# Fitting a nanobody to a Bacteriovorax cyclo-ligase

The surface covered by this binder spanned part of a helix, several hydrophobic strand residues and the neighbouring loops of 5-formyltetrahydrofolate cyclo-ligase from Bacteriovorax. The binder was a 125-residue nanobody (VHH), numbered sequentially rather than by an antibody scheme. All structures and binding effects were computed, not measured, and may be mistaken.

Target sequence: MGTKTELRLALKQKLGVLNESEQLKLSQKLSSNLRQLLNDLGVIQKNLVIGVYAPIEREPKWFTSLDESFHKLTAYPAFESGVMLFKKATLSELVESQDFGVTIFGPKAQAQVVEPQVLLIPGLGFGTKGERLGRGKGFYDRYLESHPVIKIGVAFEMQMENDIPTEAHDIKMDFVVTDQEVYITNR

Starting binder: DVQLVESGGGSVQAGGSLRLSCAASGKIPLAYSMGWFRQAPGKEREGVAAGNFFLGITYYADSVKGRFTVSLDNAENTVYLQMNSLKPEDTALYYCAAFFPRGGFESGKVKKAYWGQGTQVTVSS

Here is the predicted structure of the unmutated complex.
């Protein structure tokens, strides 16, 4: 297995072969597995606000098999002076912004800052023991260092990798949800 | 690693009270519930009271609702079971557990769990 940079390129190429119809089908299966996991955690019973992400490129559309009422119990990443935090918002309330030289969608500046206890965390690759290979910007890694959360990695099964380079102190996911499986990690 | 050590068991007459303690060492995953199971002689182990205290969720067996209370002391990393209005039917070996998923609570057949050694509770009529 190569470096993290080589692995990121390989995973991006693997994902690049999905067309929109295939991505949607996989997202629906993943979203159904996610709904079951959220139920198993008791999140639905408690009506907890969940930290989520606005899907980009080939990221899973986690919301496709969730009741529309869940979309009102969400918080999205915002970036203030290079520091990630979460603000309560629905997908339809997100606005365009220019961060880090790219257009992204995020919550309005005046949206309420919250600290979700459960996060859906995207990445390019995941391992069955909760390893995560991100896009290389480190925002989630830094957020997780100072915020205790239940960490749910979200990826298509084709993004599962056994050989992600990690160190013993790397933060690992508690679960990884794919279109085929919910992996409960042992840390 | 995670280790759970129970204490507080003993003998009491019907109508009495006991408080069980479970001191945890090591780091319990935030997604896990902590709580209590029991097993009477000749019976299968059953869930008694548990919760995910990070998420603020508690749940109880129907047979103990209103009589038993599960709680966590964060400072001491200790889970308690306050048992009031005890009945002879509550006689069992009581186990502390940290476990997932919560669906295994009612059956007593939890696949991912750390278990304590058990503490005996005996309620005489």
């Amino acid at each position: 297995m190569g470096t993290k940079t080589e692995l990121r390129l390989a995973l991006k190429q693997k994902l690049g072969v999905l067309n929109e119809s295939e991505q949607l089908k996989l997202s629906q299966k993943l979203s159904s597995n996610l709904r079951q996991l959220l139920n198993d955690l008791g999140v639905i019973q408690k009506n907890l606000v969940i930290g989520v992400y606005a899907p980009i490129e080939r990221e899973p559309k986690w919301f496709t098999s969730l009741d529309e009422s869940f979309h009102k119990l969400t918080a999205y990443p915002a970036f203030e002076s290079g520091v990630m935090l979460f603000k309560k918002a629905t997908l339809s309330e997100l606005v365009e912004s220019q961060d880090f030289g790219v257009t992204i969608f995020g919550p309005k500046a005046q949206a309420q800052v919250v600290e979700p206890q459960v996060l859906l965390i995207p990445g390019l690759g995941f391992g069955t023991k909760g390893e995560r290979l991100g896009r290389g910007k480190g925002f989630y890694d830094r957020y997780l260092e100072s915020h205790p959360v239940i960490k749910i990695g979200v990826a298509f099964e084709m993004q599962m990798e056994n050989d992600i380079p990690t160190e013993a102190h790397d933060i690992k996911m508690d679960f990884v949800v794919t279109d085929q499986e919910v992996y409960i990690t042992n840390r | 690693d995670v280790q759970l050590v129970e204490s507080g068991g003993g003998s009491v007459q019907a109508g009495g009270s006991l408080r069980l303690s479970c001191a945890a060492s090591g780091k319990i995953p935030l997604a896990y519930s902590m709580g209590w199971f029991r097993q009477a002689p000749g019976k299968e182990r059953e869930g008694v009271a548990a919760g995910n205290f990070f998420l603020g969720i508690t749940y109880y067996a129907d047979s103990v609702k209103g009589r038993f209370t599960v709680s966590l002391d964060n400072a001491e990393n200790t889970v308690y079971l306050q048992m009031n209005s005890l009945k002879p039917e509550d006689t069992a070996l009581y186990y502390c557990a940290a476990f997932f998923p919560r669906g295994g609570f009612e059956s007593g057949k939890v696949k991912k769990a750390y278990w304590g050694q058990g503490t005996q509770v005996t309620v005489s009529s």

In the binder's CDR1, L30 lay against target P148 and V149, and A31 against target I150 and F175. In CDR2, F54 and L55 gathered around target Q117 and I150, while G56 and I57 met target K46. In CDR3, F100 touched target L41, F175 and I184, R102 touched target D40, and K112 touched target I184. Each variant was made from, and compared with, the best design so far, called the parent sequence.

## 1. R102Y + K111R

Put simply, R102Y + K111R was predicted to make the binder stick much less tightly. In the parent's CDR3, R102 had rested against target D40, while K111 had no steady partner. The variant could not be placed reliably on the target, so its contacts offered no explanation.

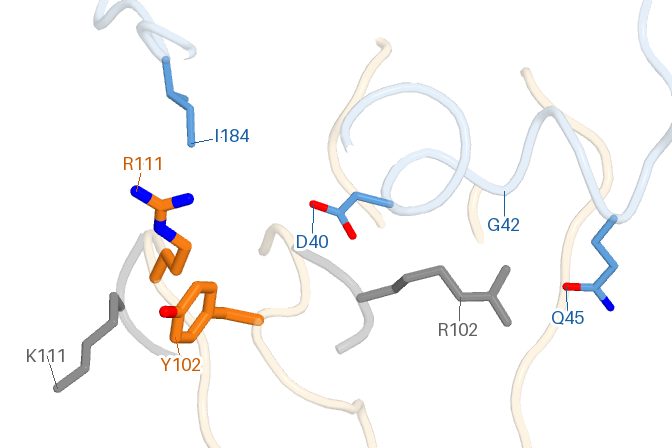
R102Y + K111R laid onto the parent's pose near target D40, G42, Q45 and I184, with old side chains gray, new ones orange and target residues blue. Only one of the repeated predictions is pictured each time, with dashes for its possible hydrogen bonds; only those that persist from model to model count as bonds in the text.

## 2. L55V + R102A

Once L55V + R102A was introduced, the nanobody became a weaker binder in the model. The shorter valine in CDR2 still reached target L48 but lost Q117 and I150, and binder F54 lost its backbone hydrogen bond to Q117. Alanine at 102 gave up target D40. Binder K111 gained contact with target I184, apparently too little to offset trimming two side chains.

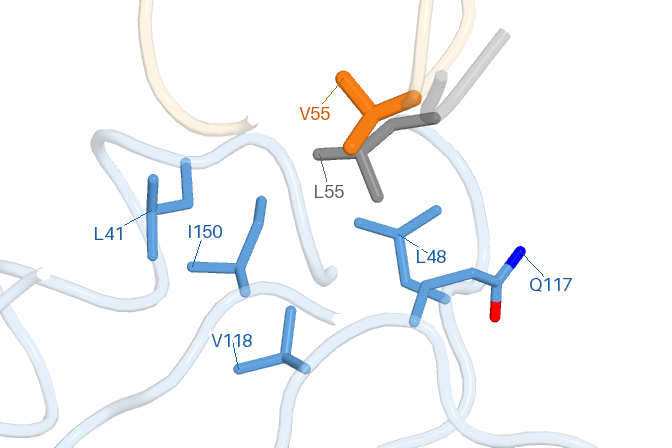
L55V near target L48, Q117 and I150.

## 3. R102S + K112S

When R102S + K112S was introduced, predicted binding declined sharply. Small serines replaced the long CDR3 side chains that had touched target D40 and I184. Losing that reach may have mattered, but no dependable pose emerged to show it.

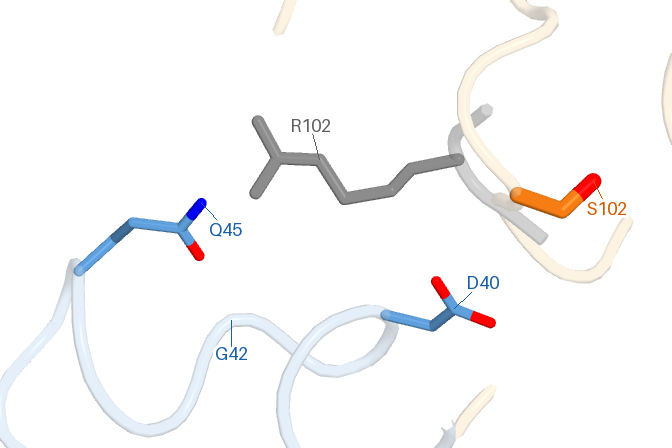
R102S near target D40, G42 and Q45.

## 4. F100I + K112D

With F100I + K112D, predicted binding went up. Isoleucine at 100 kept hydrophobic contact with target F175 and I184, though it lost L41. Aspartate at 112 still touched target I184 and added a salt bridge to target R187. Replacing a positive charge with a negative one near an arginine plausibly helped, although neither replacement was tested alone. This variant became the parent sequence.

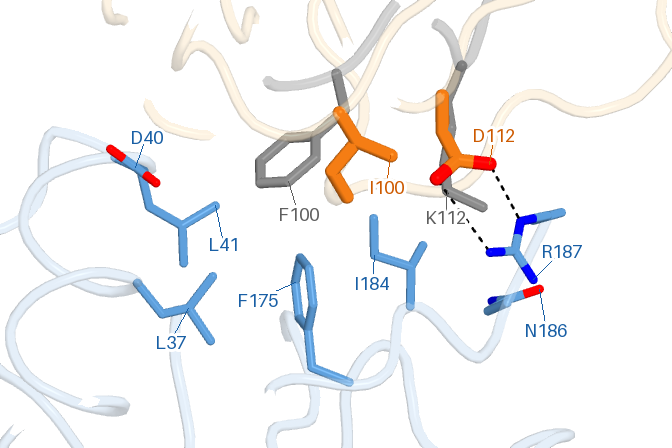
F100I + K112D near target L41, F175, I184 and R187.

## 5. P101L + D112G

The pair P101L + D112G was expected to loosen the binder's hold considerably. Binder P101 had lain against target D40, which leucine only grazed. Glycine at 112 gave up target I184 and the salt bridge to R187, while binder Y32 gained a hydrogen bond to the backbone of target N186. Besides removing a charge pair, exchanging out proline and adding glycine may have made CDR3 too flexible.

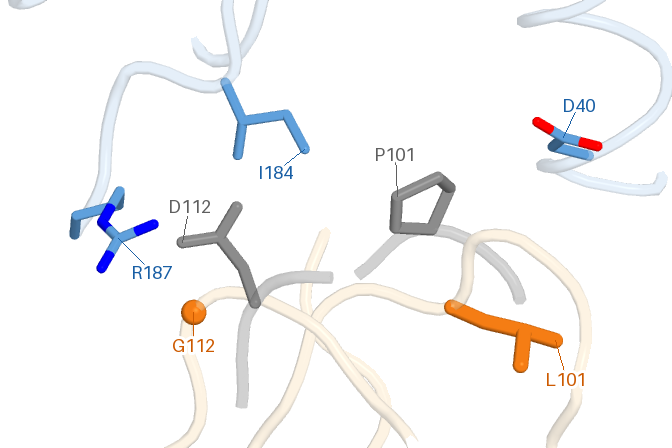
P101L + D112G near target D40, I184 and R187.

## 6. R102Y + E106G

Once R102Y + E106G was in place, the design became a tighter binder by prediction. Tyrosine at 102 made less contact with target D40 than arginine had, and position 106 had no steady partner before or after. The gains lay elsewhere: binder Y59 hydrogen-bonded to the backbone of target L41, and binder K111 reached target V182. The effect may therefore have been indirect, perhaps through the shape of CDR3. Both replacements were carried forward.

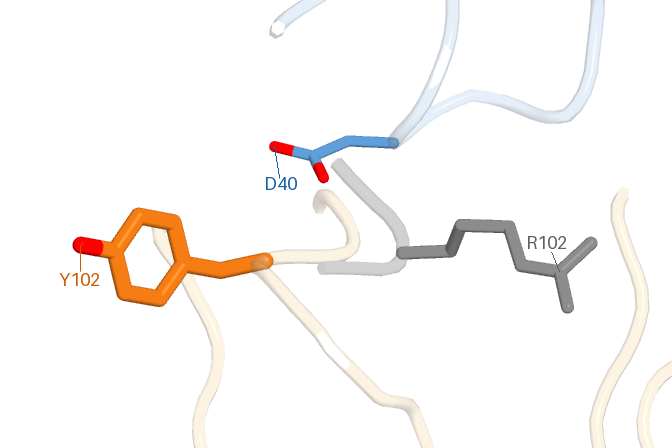
R102Y beside target D40, with the earlier binder laid onto the new pose.

## 7. L30I + M34I

When L30I + M34I entered the parent sequence, computed binding held about steady. Isoleucine at 30 kept target V149 and traded P148 for I150, which looked like an even exchange of nonpolar contacts. Position 34, also in CDR1, stayed out of the interface. The parent was retained.

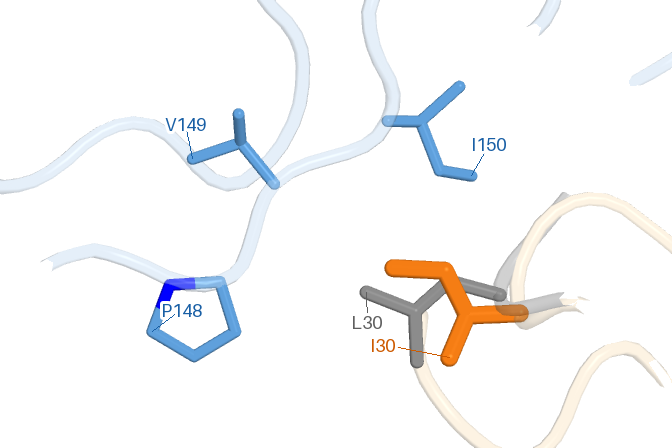
L30I near target P148, V149 and I150.

## 8. F54G + I100L

With F54G + I100L, modelled binding went down steeply, and the binder's placement became uncertain. Binder F54 had covered target Q117 and the stretch from P148 to I150, which glycine had no side chain to fill. Losing the ring was a likely cause, but leucine also changed the shape presented to target F175 and I184.

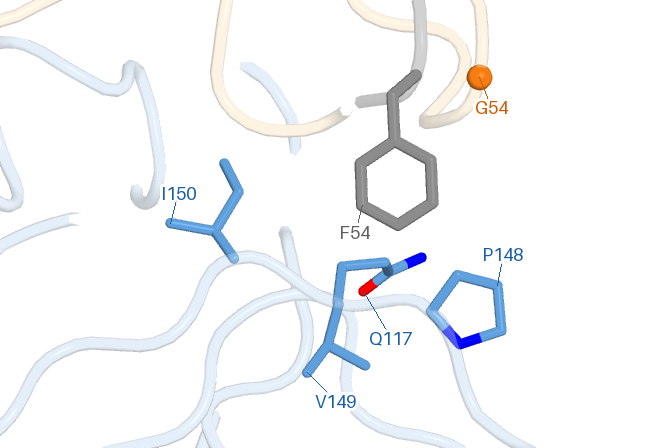
F54G near target Q117, P148, V149 and I150.

## 9. A31R + K111W

In short, A31R + K111W was predicted to make the binder stick far less tightly. Arginine at 31 kept target I150 and F175, adding a salt bridge to D174 and a hydrogen bond to the N186 backbone. Tryptophan at 111 kept target V182 and I184 and hydrogen-bonded to D40. Binder A113 gained a backbone hydrogen bond to target R187, while binder P29 lost target N186. These mostly added contacts did not explain the decline, though the bulkier side chains may have fitted with strain.

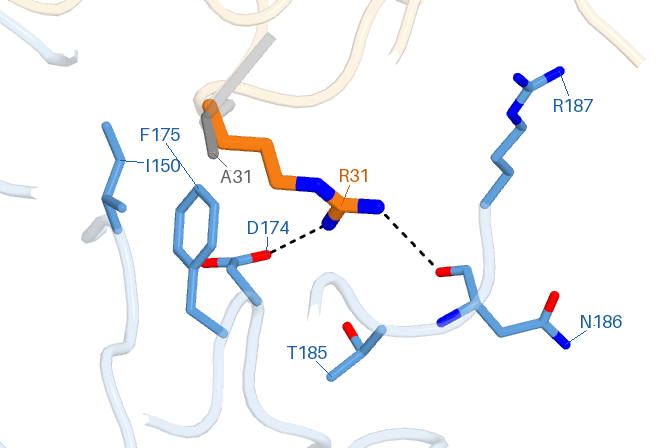
A31R near target I150, D174, F175 and N186.

## 10. M34I + K111R

Once M34I + K111R was introduced, the nanobody became a tighter binder in the model. Arginine at 111 left target V182 and I184 for the helix, lying against L37 and forming a salt bridge with D40. Binder D112 settled against target R187, while binder Y59 lost its hydrogen bond to target L41.

Position 34 again made no steady contact, so the new charge pair was the likelier contributor. This variant became the parent sequence, which now held both replacements that had fared poorly in variant 1. Their effect evidently depended on the rest of the binder.

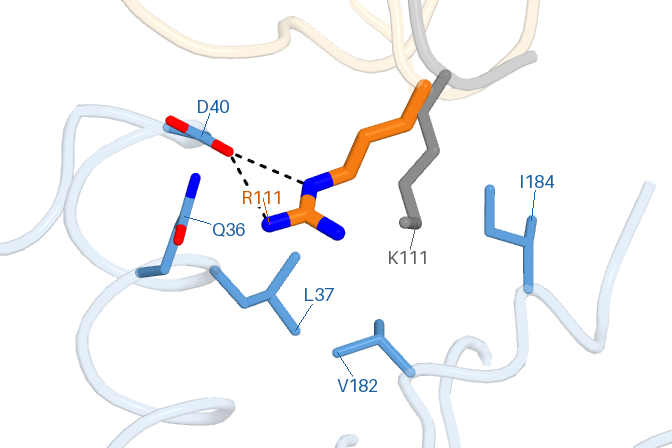
K111R near target L37, D40, V182 and I184.

## 11. I100F + Y114I

When I100F + Y114I was introduced, expected binding declined greatly, and no trustworthy pose was found. In CDR3, I100 had touched target F175, and the ring of Y114 had lain against target R187. Phenylalanine at 100 had been accommodated in the starting design, so either the altered loop no longer suited it or the loss of tyrosine was costly.

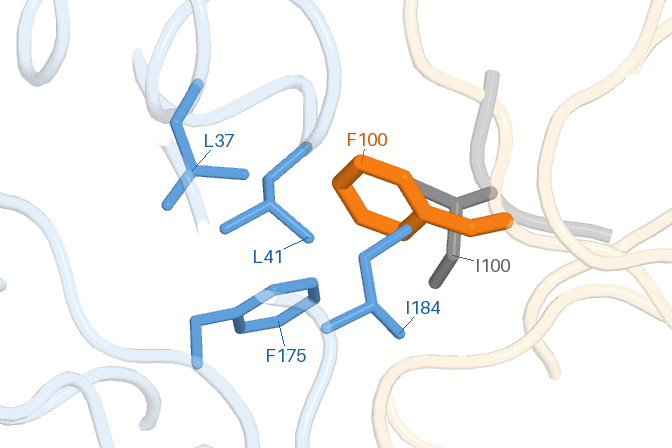
I100F near target L37, L41, F175 and I184.

## 12. L55M + P101W

With L55M + P101W, predicted binding fell a long way. Binder L55 had fitted among target L48, Q117 and I150, and binder P101 against target D40. Methionine is more flexible than leucine, and tryptophan far larger than proline, but without a reliable pose neither could be singled out.

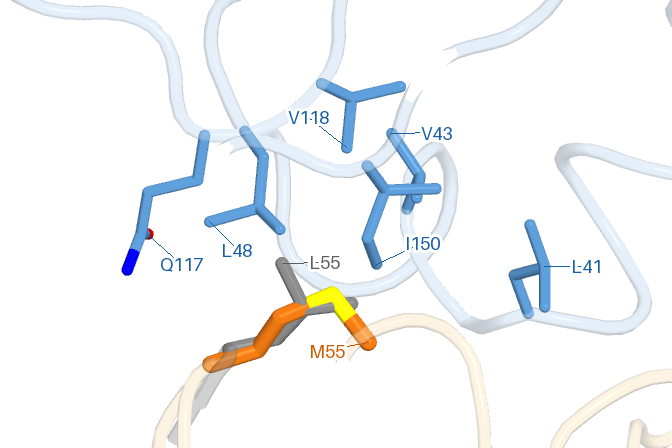
L55M laid onto the parent's pose near target L48, Q117 and I150.

## 13. Y32F + R111K

Put simply, Y32F + R111K left the binder with a much weaker predicted grip. Lysine kept the positive charge at 111 but lost target L37 and the D40 salt bridge, only brushing I184. In CDR1, Y32 had lightly touched target I184, N186 and R187, and phenylalanine grazed only N186.

Binder F54 and L55 also lost, respectively, their hydrogen bond and contact with target Q117. Binder P101 left target D40, although binder Y59 gained a hydrogen bond to its backbone. Charge alone seemed insufficient at 111, though the missing tyrosine hydroxyl may have contributed.

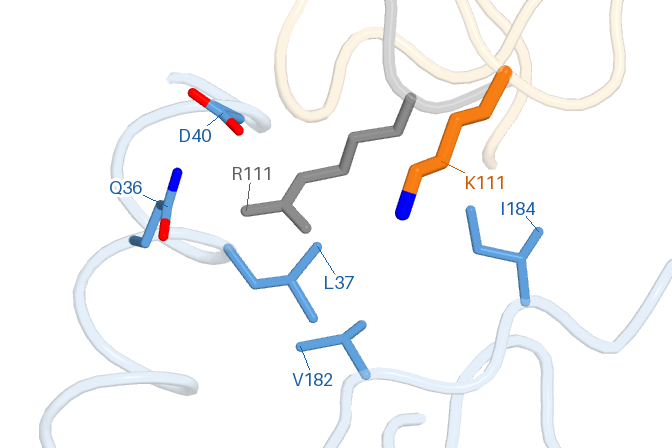
R111K near target L37, D40 and I184.

## 14. L30F + L55I

Once L30F + L55I was introduced, the design became a far weaker binder by prediction. The binder's leucines had met target P148 and V149 from position 30, and L48, Q117 and I150 from position 55. Both replacements stayed hydrophobic, suggesting that size or branching mattered, but the pose was too uncertain to confirm this.

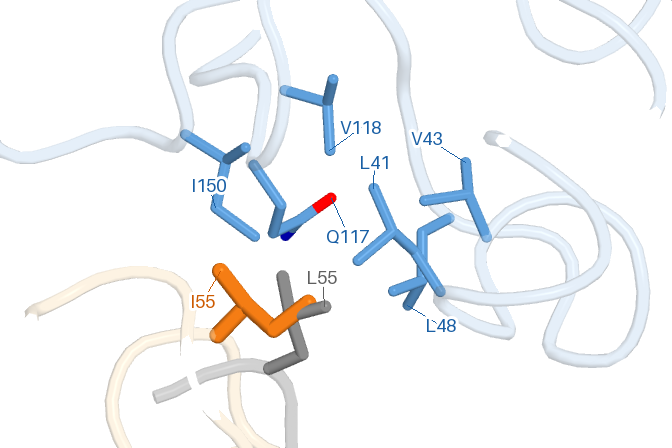
L55I near target L48, Q117 and I150.

## 15. L30A + A31P

When L30A + A31P entered the parent sequence, computed binding dropped markedly. Alanine at 30 lost target P148 and V149 and only skimmed I150. Proline at 31 kept target F175 but exchanged I150 for D174. Binder P29 lost target N186, while binder Y59 regained its hydrogen bond to target L41. CDR1 had probably given up too much hydrophobic contact, and proline may also have distorted it.

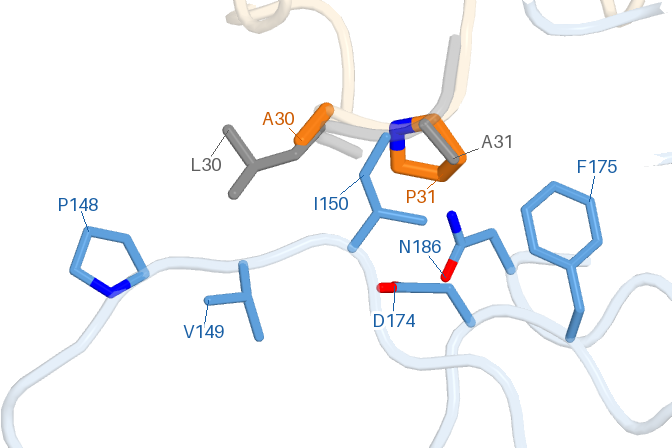
L30A + A31P near target P148, V149, I150, D174 and F175.

## 16. Y32V + R111T

With Y32V + R111T, predicted binding went down. Neither shorter side chain held a steady contact, so the light touches from position 32 disappeared, along with the hold of position 111 on target L37 and D40. Binder Y102 now lay against target Q36, L37 and D40, perhaps compensating in part. The parent was retained.

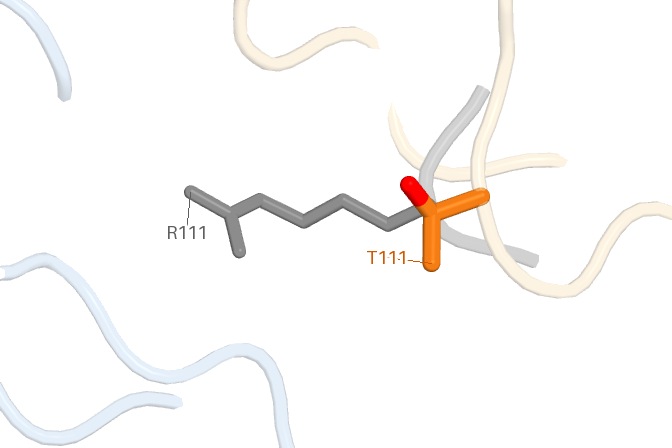
R111T, with the earlier binder laid onto the new pose and no target residue close enough to be drawn.

## The resulting design

The best design was variant 10, carrying M34I + F100I + R102Y + E106G + K111R + K112D. It was predicted to bind far better than the starting binder, with a confidently modelled interface.

Final binder: DVQLVESGGGSVQAGGSLRLSCAASGKIPLAYSIGWFRQAPGKEREGVAAGNFFLGITYYADSVKGRFTVSLDNAENTVYLQMNSLKPEDTALYYCAAFIPYGGFGSGKVRDAYWGQGTQVTVSS

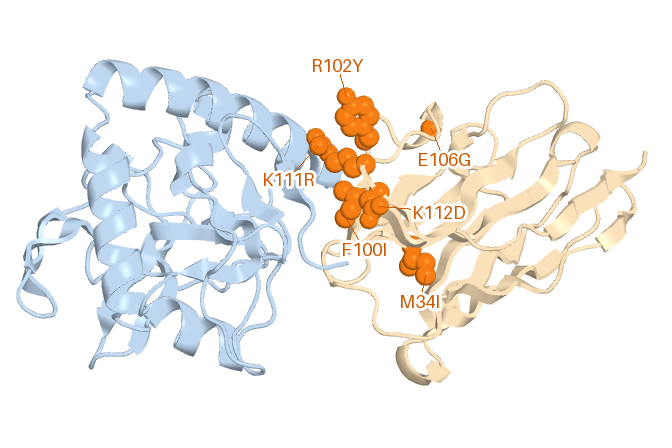
The final complex, with the target pale blue, the binder pale orange and the side chains that differ from the start as orange spheres.

## What the predictions favored

The predictions favored close hydrophobic cover of the target's strands and adjoining loops. Binder F54 supplied an aromatic ring over target Q117 and P148 to I150, and L55 a leucine reaching target L48 and I150. Leucine or isoleucine suited position 30 beside target V149, while a small alanine at 31 and isoleucine at 100 met target F175.

They also favored complementary charges on CDR3. Binder R111 paired with target D40, supported by P101 and the backbone of G103. Binder D112 paired with target R187, flanked by P29 and Y114.

Changes to avoid included shrinking binder positions 30 or 54, replacing L55, Y32, P101 or Y114, adding bulk at 31, and giving up either salt bridge. Because replacements always came in pairs, these remained inferences about individual positions. Extra contacts alone did not ensure better predicted binding, and a replacement disfavored in one parent sequence could suit another.